Minibinder substitutions against a Halovivax DUF7344 domain-containing protein

The starting design is a 63-residue helical minibinder that sits against a DUF7344 domain-containing protein from Halovivax, or possibly one domain of it.

Target: MATPIDTTEACELLSDPLRRSVLELFRDRAVWPIDELAVELVDRDGTAPSAAGSSATAERTQIELVHNHIPRLVDHGVLEWDSRSGDVVRSDGFDALDRIAELAPDDRQPTVATLTDGN

Starting design: MSEREKEDMYYESVRSLARSKRYSEEQIRRALAEVLEENEPDPAVRKRRFRDYMRVLRVFRAQ

The binder's first two helices lie along the target helix spanning Ala58 to Asp75. Its N-terminal end reaches target Pro71, Val74 and the strand residue Trp81, while its second helix forms salt bridges to target Arg60. From the third helix, binder Tyr53 hydrogen-bonds to target His67. All structures and binding outcomes here are computer predictions, not measurements. Each mutant is built on and compared with the baseline, the best design up to that point.

1. Leu17Phe changes a first-helix residue resting on target Glu59, Gln62 and Ile63, and Leu36Asn a second-helix residue that grazes target His67. If both go ahead, the baseline is predicted to remain by far the better binder. The mutant has no reliable placement. The bulkier ring may fit poorly, or the polar asparagine may weaken the binder's own packing.

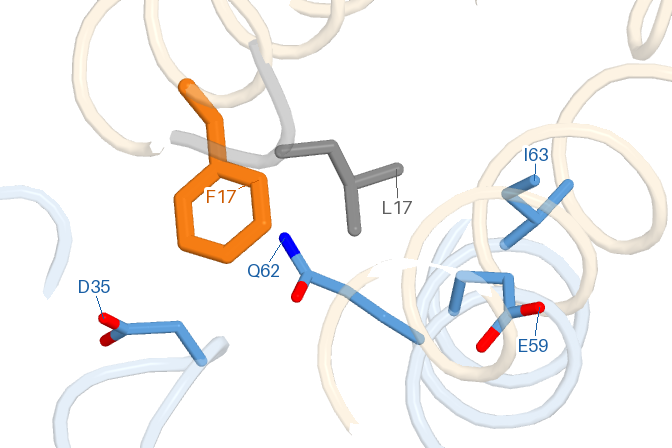
Leu17Phe overlaid on the baseline pose near target Asp35, Glu59, Gln62 and Ile63, with the old side chain gray, the new one orange and target residues blue. These views use one predicted model apiece and draw its polar contacts as dashes; the text goes by what most predictions agree on, which may be fewer bonds.

2. Gln27Glu and Leu36Gln alter second-helix residues in light contact with target Glu59 and His67, respectively. The predicted effect on binding is strongly unfavorable, and the docking becomes uncertain. Charge repulsion from Glu59 or another polar replacement for Leu36 could be responsible.

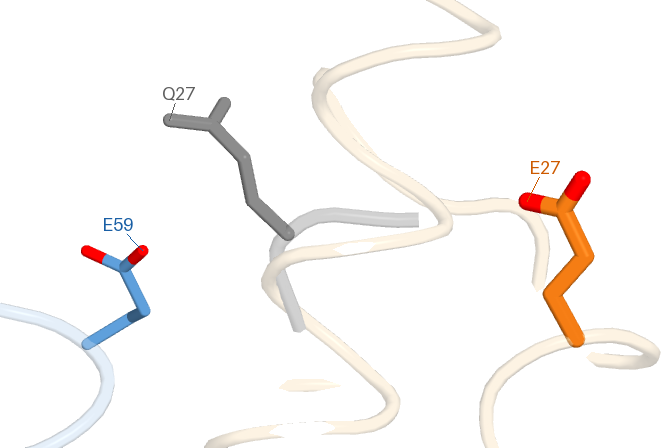
Gln27Glu overlaid on the baseline pose beside target Glu59.

3. Val35Pro replaces a second-helix valine seated against target Ile63, Glu64 and His67. The computed verdict is severely detrimental, with no dependable binding arrangement. Proline lacks the backbone NH a helix needs and probably distorts this part of the binding face.

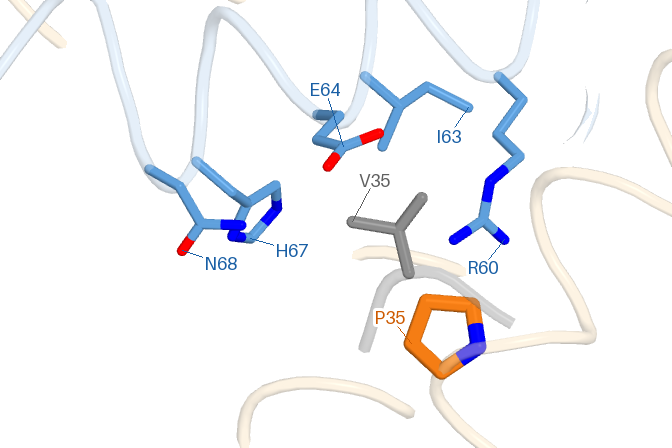
Val35Pro overlaid on the baseline pose among target Arg60, Ile63, Glu64, His67 and Asn68.

4. Met1Pro changes the N-terminal residue, which covers target Pro71 and Val74 and makes a backbone hydrogen bond to Asp75. Grafting it onto the baseline greatly loosens the predicted grip, leaving the position on the target unresolved. A short, rigid ring probably cannot match methionine's reach and may disturb that bond.

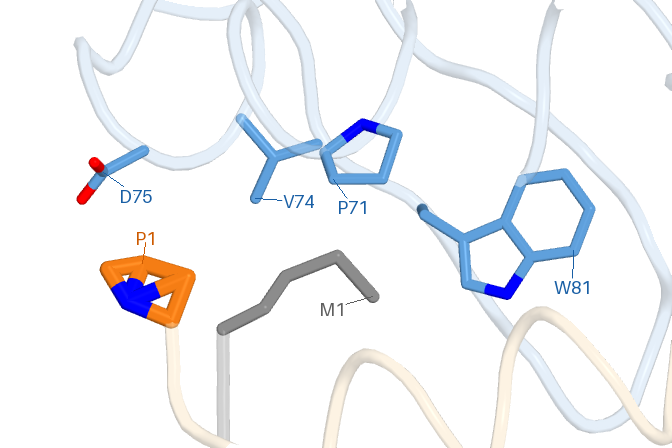
Met1Pro near target Pro71, Val74, Asp75 and Trp81.

5. Ala31Leu enlarges a second-helix residue lying against target Glu59 and Arg60, while Glu38Asp shortens a salt-bridge partner of Arg60. Together they sharply weaken predicted binding, and no clear pose emerges. Leucine may crowd a close approach, or aspartate may fall short of the arginine.

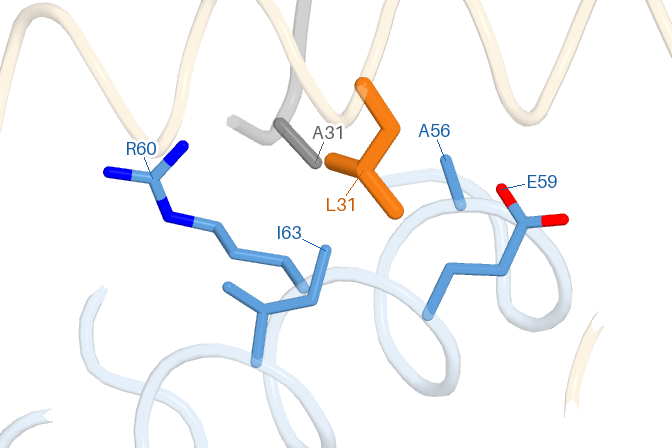
Ala31Leu near target Ala56, Glu59, Arg60 and Ile63.

6. Glu12Pro replaces a first-helix residue that leans on target Trp81. The predicted binding call is a loss, and the placement is unreliable. A mid-helix proline likely disrupts the segment facing the tryptophan.

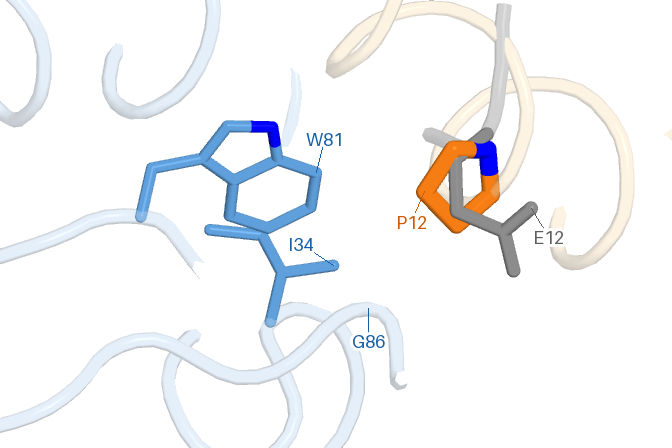
Glu12Pro near target Ile34, Trp81 and Gly86.

7. Leu32Phe alters a second-helix contact with target Ile63, and Arg49Lys a third-helix residue that brushes target His67. With both in place, the baseline is expected to stay the better binder. Phe32 still meets Ile63, but Lys49 has no consistent contact and binder Tyr53 stops resting against His67. Thinner coverage of the histidine may explain the loss, though either substitution could cause it.

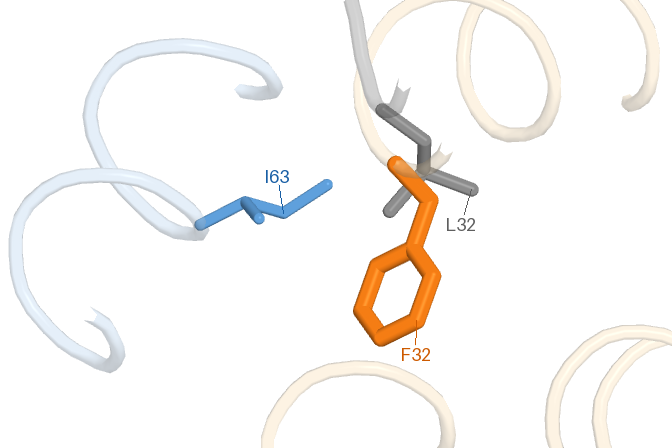
Leu32Phe beside target Ile63.

8. Lys6Arg and Met9Lys both fall in the first helix, where Lys6 skims target Pro71 and Met9 nestles among target Val66, Ile70, Pro71 and Trp81. The prediction for binding is highly unfavorable, with no settled pose. Putting a charge into that hydrophobic patch is the likelier cause, although the substitutions are not separated.

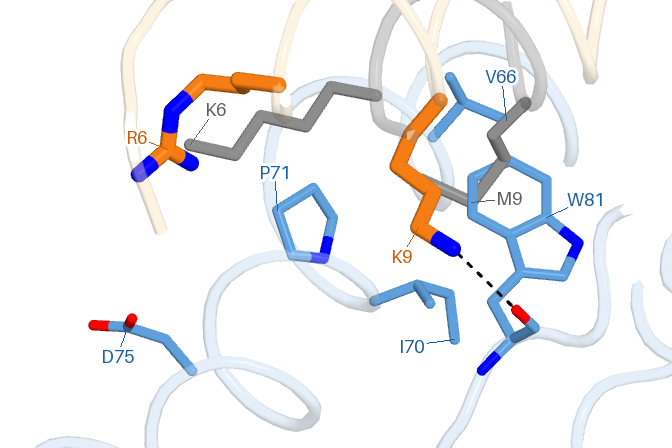
Met9Lys and Lys6Arg near target Val66, Ile70, Pro71, Asp75 and Trp81.

9. Asp52Asn removes a negative charge from a third-helix position with no consistent target contact. The computed verdict is beneficial, and this mutant becomes the baseline. Asn52 also stays clear of the target, so contacts do not explain the gain. Less long-range repulsion from this acidic target is one possibility.

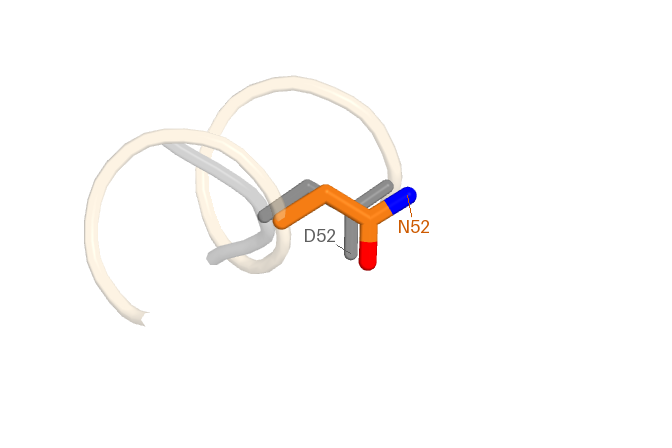
Asp52Asn, with no target residue close enough to draw.

10. Gln27Glu now appears alone, at the position that lightly touches target Glu59. Adding it leaves the predicted grip about the same, and it is not kept. Glu27 sits near the like-charged Glu59, binder Glu12 picks up target Gly86, and binder Ser13 loses its backbone hydrogen bond to target Gln62. This tolerance points toward Leu36Gln as the problem in mutant 2, albeit on a slightly different baseline.

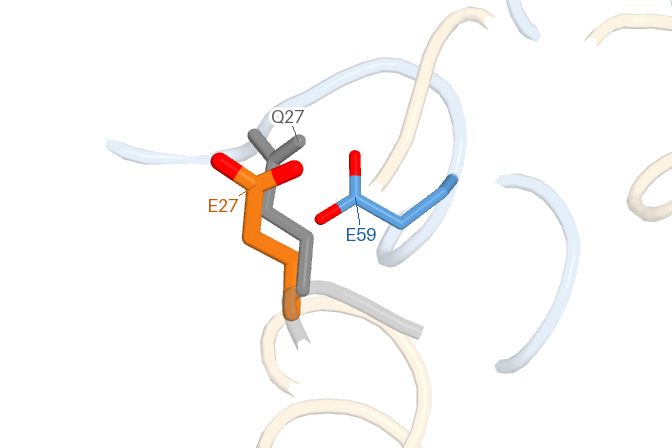
Gln27Glu beside target Glu59.

11. Val35Leu lengthens a side chain that now lies against target Arg60, Ile63 and Glu64. It drastically weakens modelled binding, and the mutant cannot be placed with confidence. Leucine suits a helix and stays hydrophobic, so the site probably has room only for something compact.

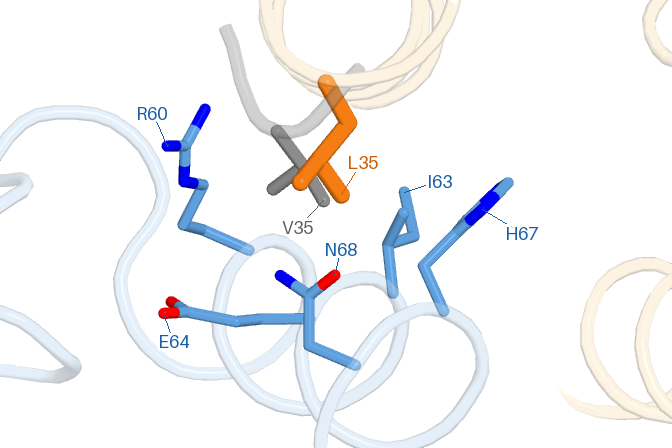
Val35Leu among target Arg60, Ile63, Glu64, His67 and Asn68.

12. Glu12Gln neutralizes the first-helix residue on target Trp81, while Ser16Ala removes a hydroxyl from one that just reaches target Asp35 and Gln62. The predicted call is a gain, and both join the baseline. Gln12 keeps Trp81 and hydrogen-bonds to the backbone of target Ser83 and Gly86. Ala16 settles against Asp35, and binder Asp8 gains a hydrogen bond to Trp81. Glutamine's ability to donate hydrogen bonds and alanine's preference for helices could both contribute.

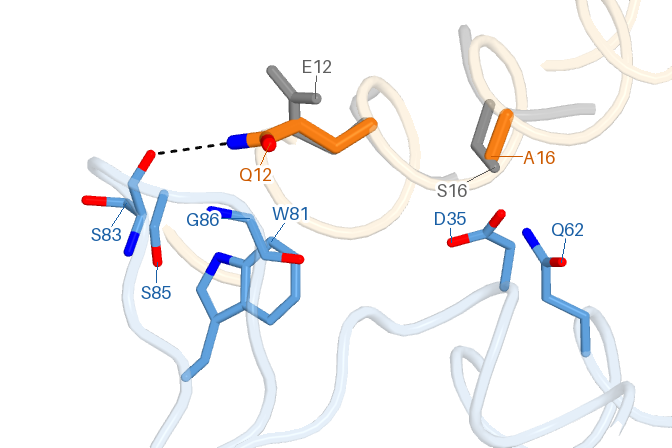
Glu12Gln and Ser16Ala near target Asp35, Gln62, Trp81, Ser83, Ser85 and Gly86.

13. Tyr10Ser shrinks a first-helix residue covering target Val66 and His67, and Leu17His replaces the contact with target Glu59, Gln62 and Ile63. If these go ahead, the baseline is predicted to bind far better than the mutant, whose docking is uncertain. Both reduce hydrophobic surface along the target helix, and either might be enough.

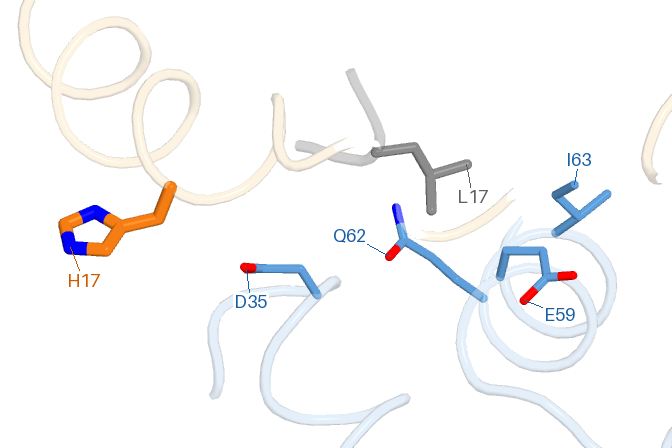
Leu17His overlaid on the baseline pose near target Asp35, Glu59, Gln62 and Ile63.

14. Ser13Ala alters a first-helix residue that touches target Val66 and hydrogen-bonds to target Gln62 through both backbone and side chain. The predicted effect on binding is strongly unfavorable. Ala13 keeps the backbone bond and rests on both residues, but the hydroxyl's bond is gone, which probably matters in this baseline.

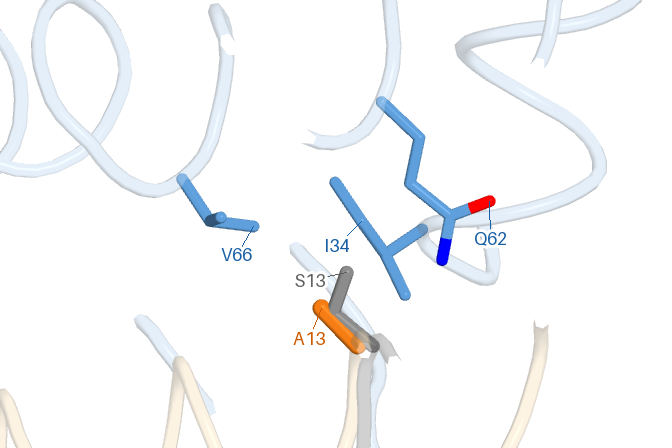
Ser13Ala near target Ile34, Gln62 and Val66.

15. Leu17Phe returns alone, at the contact with target Glu59, Gln62 and Ile63. The computed verdict is heavily detrimental. Phe17 keeps the same partners, while binder Ala31 gains target Glu59 and binder Leu36 loses target His67. These shifts hardly explain so large a drop, but they suggest that the ring nudges the helices out of their best fit.

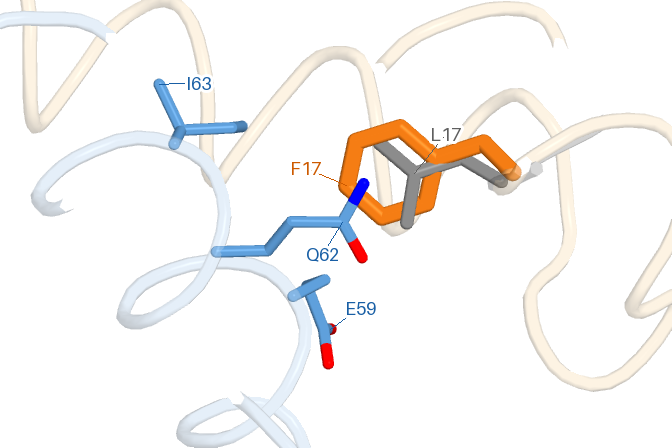
Leu17Phe against target Glu59, Gln62 and Ile63.

16. Met9Phe changes the residue tucked among target Val66, Ile70, Pro71 and Trp81, and Gln27Glu again alters the marginal contact with target Glu59. Grafting the pair onto the baseline greatly loosens its predicted grip, leaving no trustworthy pose. Since Gln27Glu was neutral earlier, suspicion falls on Phe9, whose rigid ring may not follow the patch as methionine does.

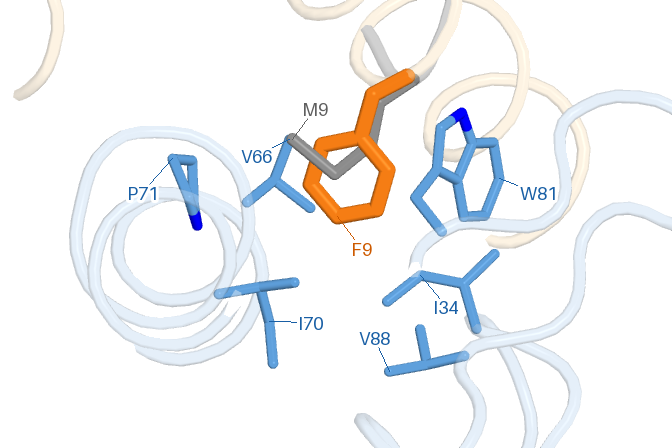
Met9Phe among target Ile34, Val66, Ile70, Pro71, Trp81 and Val88.

17. Ser13Ala, which removes the hydroxyl bonded to target Gln62, is paired with Arg49Phe at a third-helix position now resting on target His67. The pair strengthens predicted binding, and both are kept. Ala13 retains Val66 and the backbone bond to Gln62, and Phe49 lies against His67. Binder Tyr10 adds target Ile63 and a hydrogen bond to His67, while binder Ala31 gains target Glu59 and binder Leu36 loses His67. Ser13Ala alone did badly on this same baseline, so Phe49 appears to drive the gain, perhaps through aromatic contact with the histidine. It is never tried without Ala13, however.

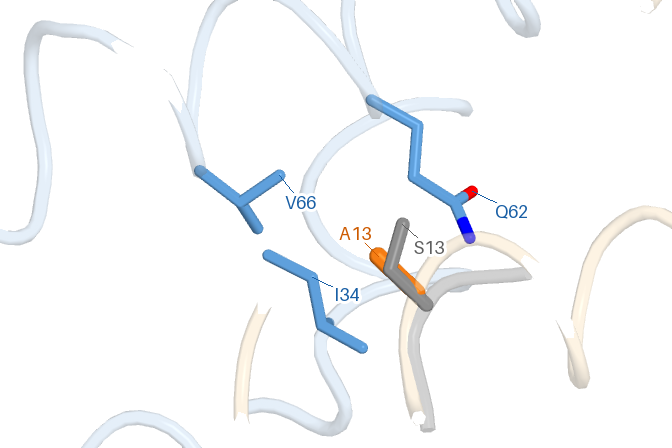
Ser13Ala near target Ile34, Gln62 and Val66.

The best design carries Glu12Gln, Ser13Ala, Ser16Ala, Arg49Phe and Asp52Asn. It is predicted to bind far better than the start, with a confidently modelled interface.

Final design: MSEREKEDMYYQAVRALARSKRYSEEQIRRALAEVLEENEPDPAVRKRFFRNYMRVLRVFRAQ

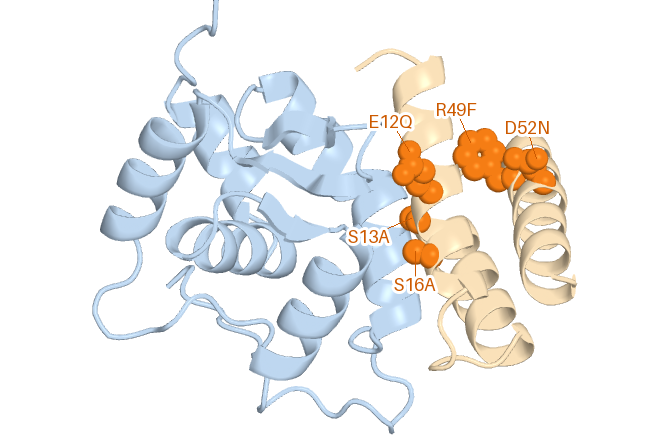
The final complex, with the target pale blue, the binder pale orange and side chains that differ from the start as orange spheres.

For this target, the predictions favor flexible hydrophobic side chains, binder Met1 and Met9, over the patch around target Pro71 and Trp81. Along target Ile63, they favor close-fitting aliphatic residues, Leu17 and Val35, with larger replacements faring badly. Target His67 appears to suit aromatic neighbors, Tyr10 and Phe49. Polar contacts flank these sites: binder Asp8 bonds to target Trp81, Gln12 to the Ser83 backbone and Asn39 to Asn68, while binder Glu34 and Glu38 pair with target Arg60.

The predictions also favor neutral Asn52 and, as a pair, Gln12 and Ala16. They support Ala13 only alongside Phe49. They argue against proline at binder positions 1, 12 and 35 and, less firmly because these came in pairs, against charge or a ring at 9, polar residues at 36, a small residue at 10, and bulk at 31 or a shorter acid at 38.